# Side-chain swaps in a nanobody against a JAB domain-containing protein

The target is a JAB domain-containing protein from Bdellovibrionales.

Target sequence: MSTAVCLSNSQLSFKYFQKYIKNDVEEVWVVALNSHKNPLKTQCIFKGTVDCCILHPRDIFRFAYKENASGIIIAHNHPSQYPQPSKEDVLITKKLKKASYFLNLPLIDHIIISATTYFSFADNGWPKNYSSSSSIKIGL

Starting nanobody, numbered sequentially rather than by an antibody scheme: EVKLVESGGGLVQPGGSLRLSCAASGSSSLLFVMGWYRQTPGKQRDLVADIDASGSTNYGDSVKGRFTISRDNTKNTVYLQMNSLKPEDTAVYYCYGEDLQDRRYWGQGTQVTVSS

Modelled complex:
């Protein structure tokens, strides 16, 4: 019996993506999930610095629909060992969240991975346009 | 013109509960993010909770486990259930919204006071 992998929390997602992400260059990976959060397929969508002008929601959602996904998780790495989101990471995440809503294909999480730890947008907060002293650095 | 209308504030004893409501009027478009911030005198407005149209939520650290945010997309209305209230929760609570064009909207604020 194959192990039923359920990506029900960010720690499980982190461990899952560690099998795919190589810590030499920045890569963006997507896992397509069924309704039970089991992986259907995992694919590298982009290699290089995350930039909202280069990384398009179209490429992510084309992959997800091709795999008949009920939801997706997106992961990318920061080779610098700090998994905190950059301004560009925040901008693309905001764009993807809106796109996922209109396409009715939930973005379950976006995680940023370093060698030993990770940052989860689902755990730490999704982007918004107002920053406050109690917010993490995910505002613009 | 979008207008955010809050209700449900007031005075409550420690350990008590309140439910805040905020309805958006005057908009035919979705408020993608709705939520609540609070402010005490001399401080910035701090996140209490927000929720997007897909139901994804953010909570401030001091309210996790005690407060629950929810929304009704058909009414463009957001709710905040506040349980186990503490004196530290005393603040003016502001409804917050963002539309699809990332324009920001604020309510007038409602006072919540937790005192014996």
């Amino acid at each position: 019996m194959s192990t039923a992998v359920c990506l029900s929390n960010s720690q499980l997602s982190f461990k899952y993506f560690q099998k795919y992400i190589k810590n030499d260059v920045e890569e963006v990976w997507v896992v397509a999930l069924n309704s039970h959060k089991n992986p259907l397929k995992t694919q590298c969508i982009f290699k290089g610095t995350v930039d909202c002008c280069i990384l398009h929601p179209r490429d992510i959602f084309r992959f997800a629909y091709k795999e008949n996904a009920s939801g997706i998780i997106i992961a990318h790495n920061h080779p610098s060992q700090y998994p905190q989101p950059s301004k560009e990471d925040v901008l693309i995440t905001k764009k993807l969240k809106k796109a996922s809503y209109f396409l009715n294909l939930p973005l379950i999480d976006h995680i940023i991975i370093s060698a030993t730890t990770y940052f989860s947008f689902a755990d730490n907060g999704w982007p918004k346009n107002y920053s406050s002293s109690s917010s993490i650095k995910i505002g613009l | 013109e979008v207008k955010l209308v809050e209700s449900g504030g007031g005075l409550v004893q420690p350990g008590g509960s309140l439910r805040l409501s905020c309805a958006a009027s005057g908009s035919s478009s979705l408020l993608f993010v709705m939520g609540w911030y609070r402010q005490t005198p001399g401080k910035q407005r701090d996140l209490v909770a927000d929720i997007d149209a897909s139901g994804s939520t953010n909570y401030g650290d001091s309210v996790k486990g005690r407060f629950t945010i929810s929304r009704d997309n058909t009414k463009n209305t957001v709710y905040l259930q506040m349980n186990s209230l503490k004196p530290e929760d005393t603040a003016v609570y502001y409804c917050y919204g963002e539309d699809l064009q990332d324009r920001r909207y604020w309510g007038q604020g409602t006072q919540v006071t937790v005192s014996s």

Nothing here was measured: both the structures and the effects on binding are computed predictions.

## Trial 1: Arginine for Ser54, glutamine for Asp102

The binder gets arginine in place of Ser54 in CDR2 and glutamine in place of Asp102 in CDR3. The serine hydrogen-bonds to target Lys97, while the aspartate forms salt bridges with target Lys94 and Lys98 and contacts Asn129.

Predicted binding is greatly reduced, with no reliable pose, so the starting design remains the running best. Adding a positive charge and removing a negative one probably both sit badly with these lysines.

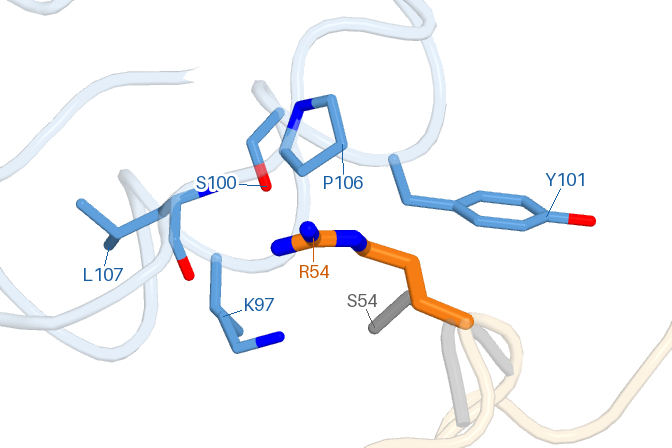
Arginine in place of Ser54, overlaid on the earlier pose near target Lys97 and Tyr101, with the old side chain gray, the new one orange and target residues blue. The close-ups each come from a single predicted structure, whose polar contacts are dashed; the text follows the consensus of the predictions, so the two can differ.

## Trial 2: Isoleucine for Leu30, asparagine for Asp102

Isoleucine goes in place of Leu30, a CDR1 residue resting against target Tyr101, and asparagine in place of Asp102, the partner of target Lys94 and Lys98.

The pair is predicted to weaken binding severely, and the nanobody cannot be placed with confidence. Asparagine keeps the shape of aspartate without its charge, so I suspect the missing salt bridges, though this trial cannot separate the swaps.

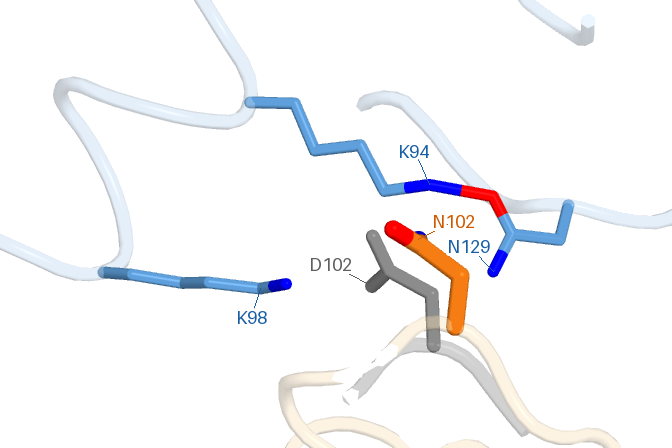
Asparagine in place of Asp102, overlaid on the earlier pose beside target Lys94, Lys98 and Asn129.

## Trial 3: Asparagine for Asp50, isoleucine for Glu98

Here we have asparagine in place of Asp50 in CDR2 and isoleucine in place of Glu98 in CDR3. The aspartate only grazes target Lys128, whereas the glutamate lies against it and hydrogen-bonds to target Asn129, including its backbone.

Affinity is expected to fall sharply, and no convincing complex forms. An isoleucine side chain cannot make those hydrogen bonds, and losing both acids near a lysine may add to the cost.

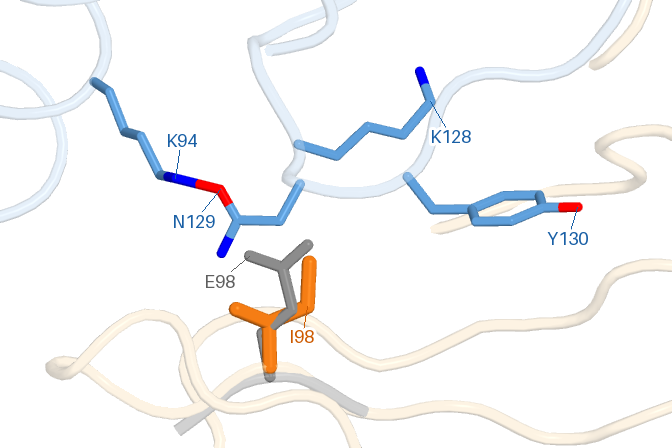
Isoleucine in place of Glu98, overlaid on the earlier pose near target Lys128, Asn129 and Tyr130.

## Trial 4: Valine for Asp52, lysine for Ser56

CDR2 takes valine in place of Asp52 and lysine in place of Ser56. Both old residues hold target Lys97, the aspartate by a salt bridge and the serine by a hydrogen bond.

This is predicted to be very harmful, leaving the pose uncertain. The target lysine would lose its counter-charge and gain a positive neighbour, plausibly turning attraction into repulsion.

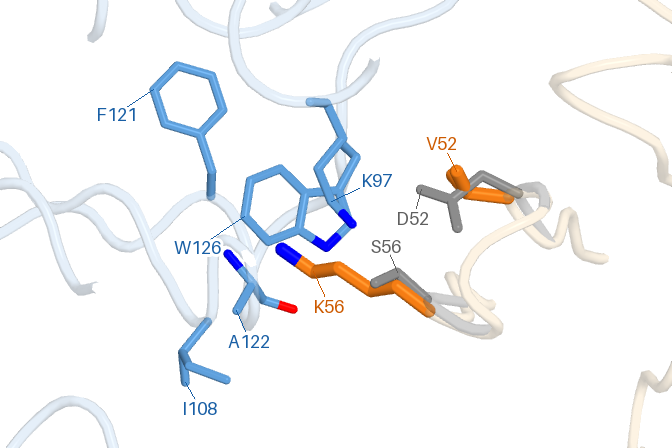
Valine in place of Asp52 and lysine in place of Ser56, overlaid on the earlier pose near target Lys97 and Trp126.

## Trial 5: Glutamine for Asp50 and Asp52

Glutamine goes in place of both Asp50, which brushes target Lys128, and Asp52, which pairs with target Lys97.

Predicted binding drops far below that of the running best, without a dependable pose. Glutamine can still hydrogen-bond, which suggests that polarity alone is insufficient and CDR2 needs negative charge, short side chains or both.

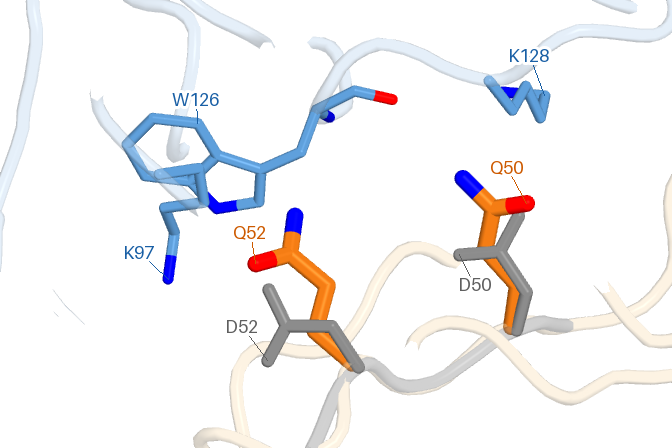
Glutamines in place of Asp50 and Asp52, overlaid on the earlier pose near target Lys97, Trp126 and Lys128.

## Trial 6: Proline for Ser54, leucine for Tyr96

The swaps are proline in place of Ser54, which hydrogen-bonds to target Lys97, and leucine in place of Tyr96, a CDR3 residue lying against target Tyr130.

Predicted binding is improved, and both swaps enter the running best. Pro54 meets target Tyr101, while Leu96 has no consistent partner. Binder Asp50 settles against target Lys128, and binder Asn73 gains a hydrogen bond to target Tyr101, although binder Tyr37 and Glu98 give up contacts. Proline against an aromatic ring may help, but so may the wider rearrangement.

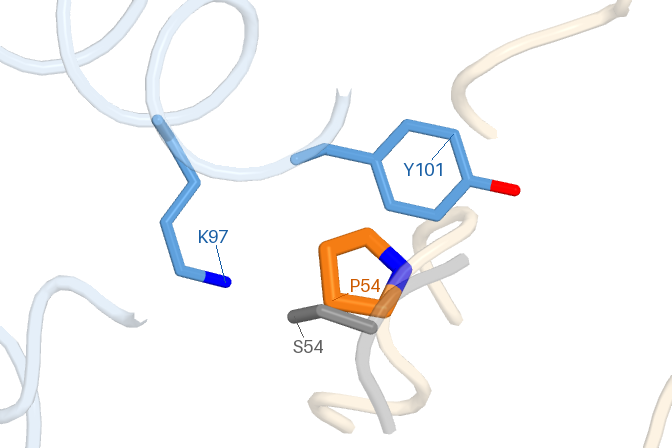
Proline in place of Ser54, with target Lys97 and Tyr101.

## Trial 7: Isoleucine for Leu30, tyrosine for Phe32

CDR1 receives isoleucine in place of Leu30 and tyrosine in place of Phe32. Both old residues lean on target Tyr101, and the phenylalanine also meets target Lys98.

The combination is expected to reduce affinity substantially. Tyr32 keeps those partners, but Ile30 only skims target Tyr101 and Phe102. In CDR2, Asp52 and Ser56 release target Lys97, and Asn58 leaves target Gly125. Accommodating the added hydroxyl may shift the binder enough to disturb that loop.

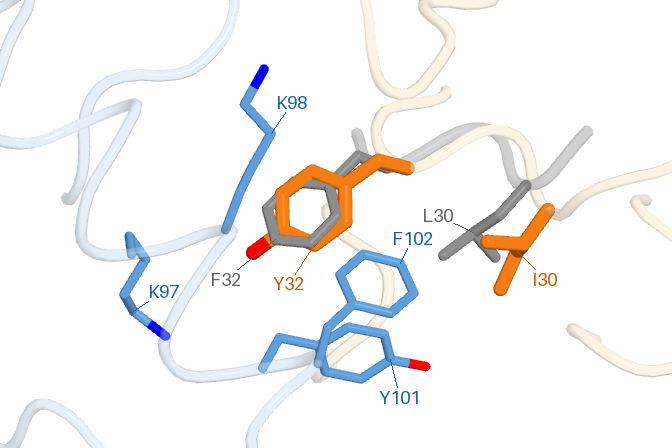
Tyrosine in place of Phe32 and isoleucine in place of Leu30, with target Lys97, Lys98, Tyr101 and Phe102.

## Trial 8: Glycine for Ser56, lysine for Asn58

This trial puts glycine in place of Ser56 and lysine in place of Asn58, both in CDR2. The serine hydrogen-bonds to target Lys97 and touches Trp126; the asparagine sits against target Gly125.

Predicted binding is reduced. Both new residues make only glancing contact around target Lys128, and the binder loses the Asp52 salt bridge and Asn73 hydrogen bond. A more flexible, more positive loop probably holds this lysine-rich surface less well.

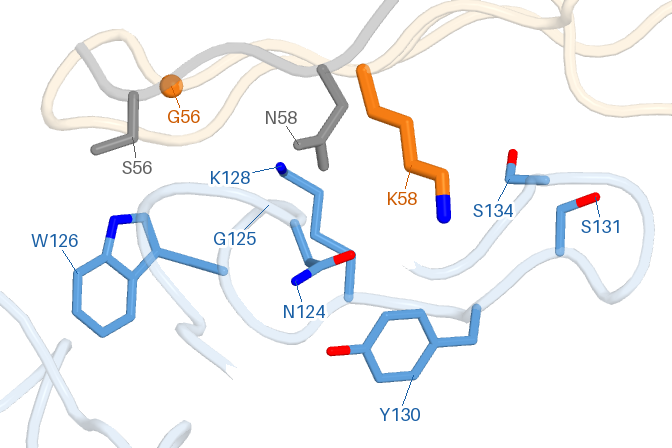
Lysine in place of Asn58 and glycine in place of Ser56, with target Gly125, Trp126, Lys128 and Tyr130.

## Trial 9: Serine for Asn58, tryptophan for Asp102

Next come serine in place of Asn58, which contacts target Gly125, and tryptophan in place of Asp102, which bridges target Lys94 and Lys98.

Together they are predicted to weaken binding greatly, and no trustworthy pose emerges. A bulky neutral ring cannot supply those salt bridges, which seems the likelier cause, although the serine may contribute.

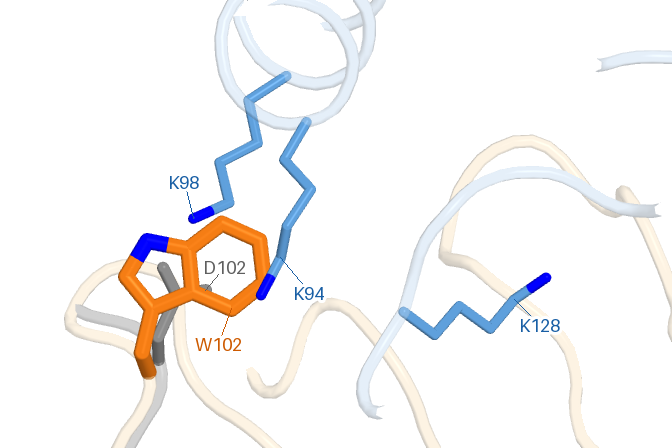
Tryptophan in place of Asp102, overlaid on the earlier pose near target Lys94, Lys98 and Lys128.

## Trial 10: Glutamate for Asp50, tryptophan for Asp102

Glutamate goes in place of Asp50, now salt-bridged to target Lys128, along with tryptophan in place of Asp102, the acid serving target Lys94 and Lys98.

Again predicted binding is much reduced and the placement is unresolved. Every variant lacking Asp102 has fared badly whatever its companion swap, which strengthens the case for an acid there. It tells us little about Glu50 itself.

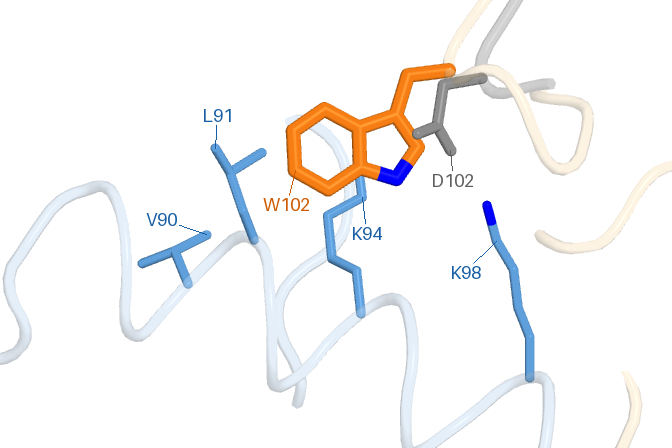
Tryptophan in place of Asp102, overlaid on the earlier pose near target Val90, Leu91, Lys94 and Lys98.

## Trial 11: Isoleucine for Leu30 and Arg104

Isoleucine goes in place of both Leu30, which rests on target Tyr101, and Arg104, a CDR3 residue that scarcely reaches target Asn129.

The swaps are expected to enhance affinity, and both join the running best. Ile30 keeps the tyrosine contact, while Ile104 fits against target Asn129 and Tyr130. Binder Tyr37 and Leu96 also close on Tyr130, and binder Glu98 regains its bond to the Asn129 backbone, though CDR2 loses packing against target Gly125 and Trp126.

Trading a positive side chain for hydrophobic packing at 104 is a plausible explanation. Ile30 is evidently tolerable here, pointing to its companions as the trouble in trials 2 and 7.

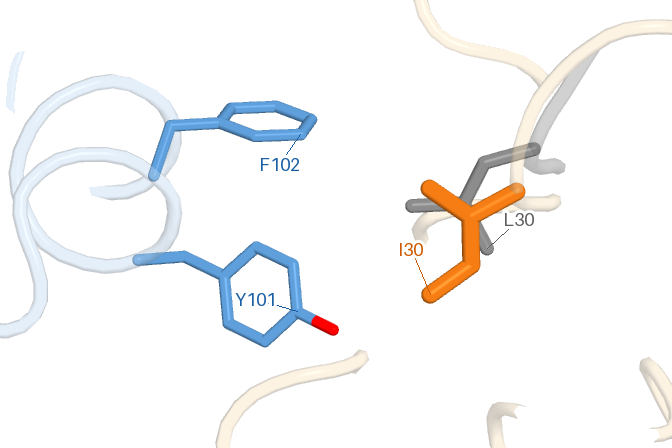
Isoleucine in place of Leu30, with target Tyr101 and Phe102.

## Trial 12: Leucine for Phe32, threonine for Ile104

The binder takes leucine in place of Phe32, whose ring contacts target Lys97, Lys98 and Tyr101, and threonine in place of Ile104, which covers target Asn129 and Tyr130.

This is predicted to be strongly harmful, with no well-defined complex. Both replacements are smaller, so packing probably suffers at the target's helix and its loop at once.

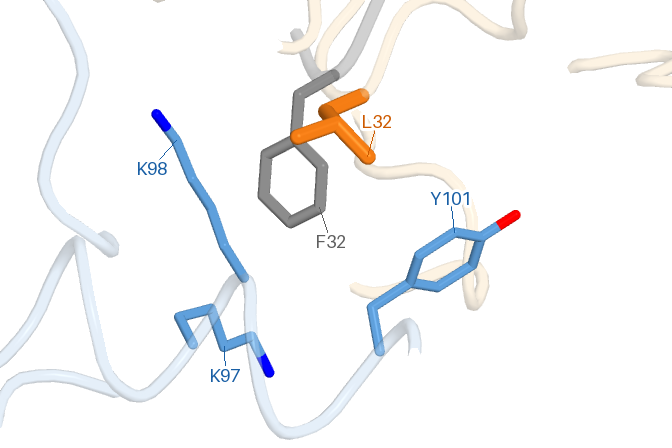
Leucine in place of Phe32, with target Lys97, Lys98 and Tyr101.

## Trial 13: Tryptophan for Asp50, glutamate for Asp52

CDR2 gets tryptophan in place of Asp50 and glutamate in place of Asp52. The first aspartate now pairs with target Lys128 and hydrogen-bonds to Tyr130; the second pairs with target Lys97.

Expected affinity falls steeply, and the nanobody finds no clear position. Tryptophan removes a charge and may crowd the target loop. Glutamate keeps its charge but could be too long, which this pairing cannot establish.

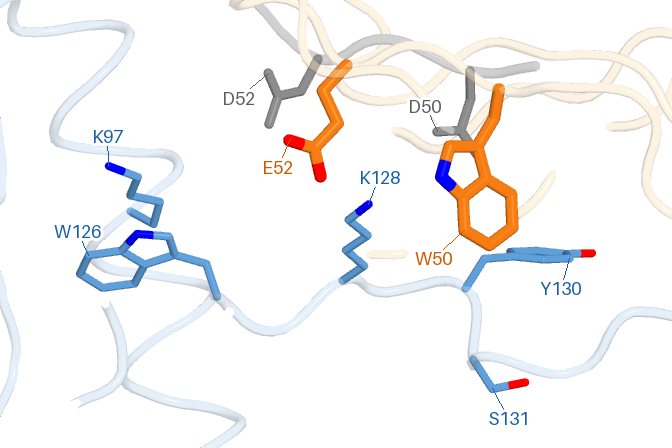
Tryptophan in place of Asp50 and glutamate in place of Asp52, with target Lys97, Lys128 and Tyr130.

## Trial 14: Phenylalanine for Leu96, arginine for Glu98

In CDR3, phenylalanine goes in place of Leu96, a neighbour of target Tyr130, and arginine in place of Glu98, which hydrogen-bonds to the backbone of target Asn129.

The swaps are predicted to weaken binding markedly, leaving no credible pose. The starting design accommodates an aromatic ring at 96, so I would sooner blame the charge reversal near the target's lysines.

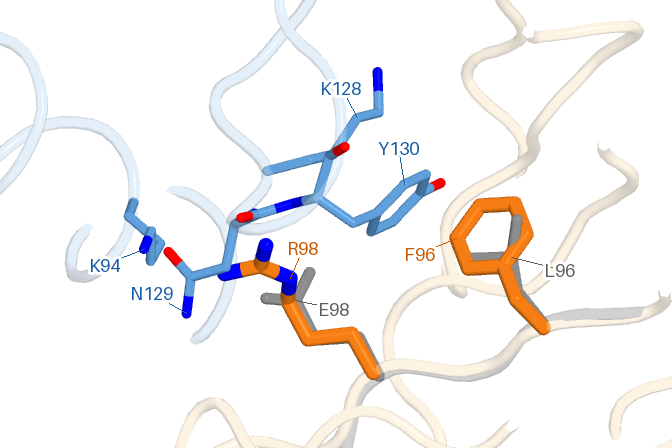
Arginine in place of Glu98 and phenylalanine in place of Leu96, overlaid on the earlier pose near target Lys128, Asn129 and Tyr130.

## Trial 15: Leucine for Val33, serine for Pro54

Leucine goes in place of Val33, a CDR1 residue touching target Tyr130, and serine returns in place of Pro54, which lies against target Tyr101.

Predicted binding is improved, making this the running best. Leu33 reaches target Lys128, against which binder Asp50 stops packing while keeping its salt bridge. Ser54 recovers the hydrogen bond to target Lys97. Either new contact could explain the gain, and proline is evidently dispensable despite arriving in an earlier improvement.

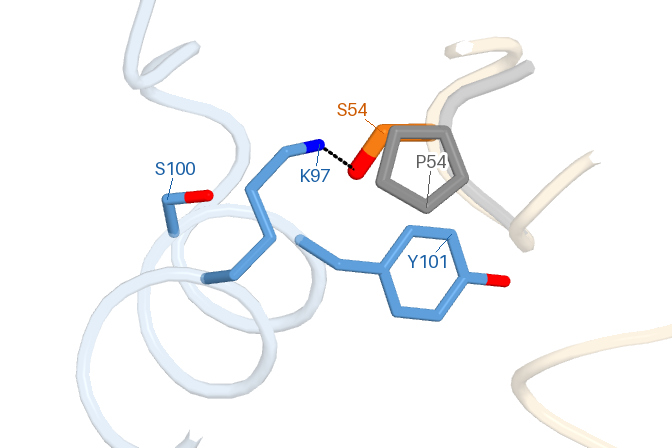
Serine in place of Pro54, with target Lys97, Ser100 and Tyr101.

## Trial 16: Leucine for Ile30 and Asp52

Leucine goes in place of both Ile30, beside target Tyr101, and Asp52, the salt-bridge partner of target Lys97.

A large loss of affinity is predicted, and the pose becomes unreliable. Leu30 served in earlier running bests, so the likelier problem is a hydrophobic side chain where the lysine had an acid.

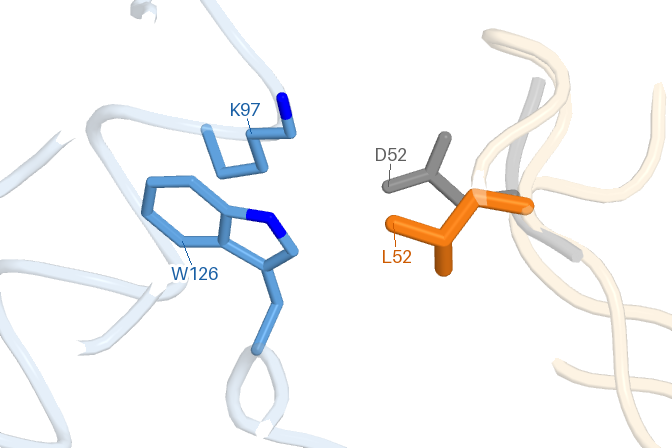
Leucine in place of Asp52, with target Lys97 and Trp126.

## Trial 17: Tyrosine for Phe32, valine for Leu33

CDR1 takes tyrosine in place of Phe32, which nestles against target Lys97, Lys98 and Tyr101, and valine in place of Leu33, which contacts target Lys128.

Predicted binding is greatly reduced. Tyr32 hydrogen-bonds to the backbone of target Lys97, and binder Val33 and Asp50 engage target Tyr130. Meanwhile binder Glu98 and Trp106 lose their hold on that tyrosine. These mixed changes do not explain so large a drop, though Tyr32 is a suspect shared with trial 7.

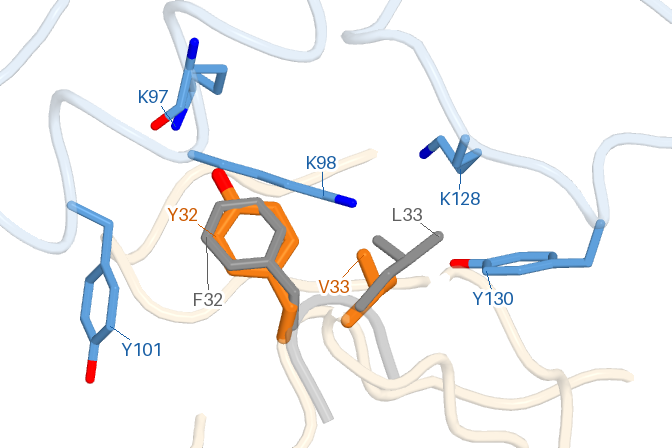
Tyrosine in place of Phe32 and valine in place of Leu33, with target Lys97, Tyr101, Lys128 and Tyr130.

## The resulting design: Ile30, Leu33, Leu96 and Ile104

The overall best comes from trial 15: EVKLVESGGGLVQPGGSLRLSCAASGSSSILFLMGWYRQTPGKQRDLVADIDASGSTNYGDSVKGRFTISRDNTKNTVYLQMNSLKPEDTAVYYCLGEDLQDRIYWGQGTQVTVSS

It carries isoleucine in place of Leu30 and Arg104, and leucine in place of Val33 and Tyr96. Its interface is confidently modelled, and predicted binding is greatly improved over the start.

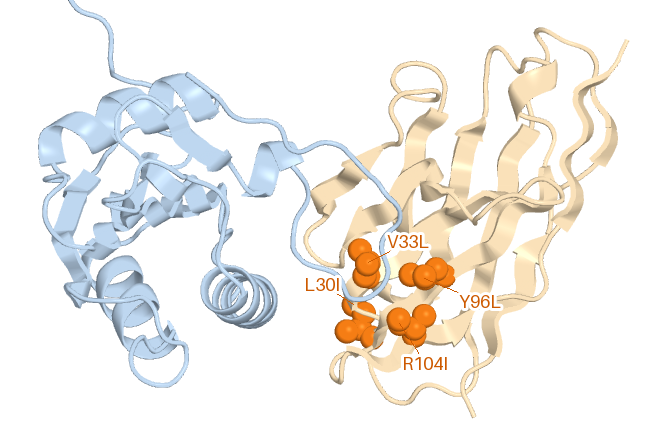
The whole final complex, with the target pale blue, the binder pale orange and side chains that differ from the start as orange spheres.

## What this target wants from a binder

The predictions favor acids facing the target's lysines: binder Asp102 for Lys94 and Lys98, Asp52 for Lys97, and Asp50 for Lys128. Small polar Ser54 and Ser56 add hydrogen bonds to target Lys97, while binder Glu98 holds the backbone of target Asn129 and Tyr130.

They also favor hydrophobic packing around the target's tyrosines. Binder Ile30, Phe32 and Ala53 cover Tyr101, with phenylalanine the apparent preference at 32. Binder Leu96 and Ile104 join framework Tyr37 and Trp106 around Tyr130, and Leu33 lies against target Lys128.

Because the swaps came in pairs, each single-position preference is an inference. With that caveat, the predictions argue against removing the interface acids, adding positive charge at binder positions 54, 56, 58 or 98, putting tryptophan at 50 or 102, and replacing Phe32 with leucine or tyrosine.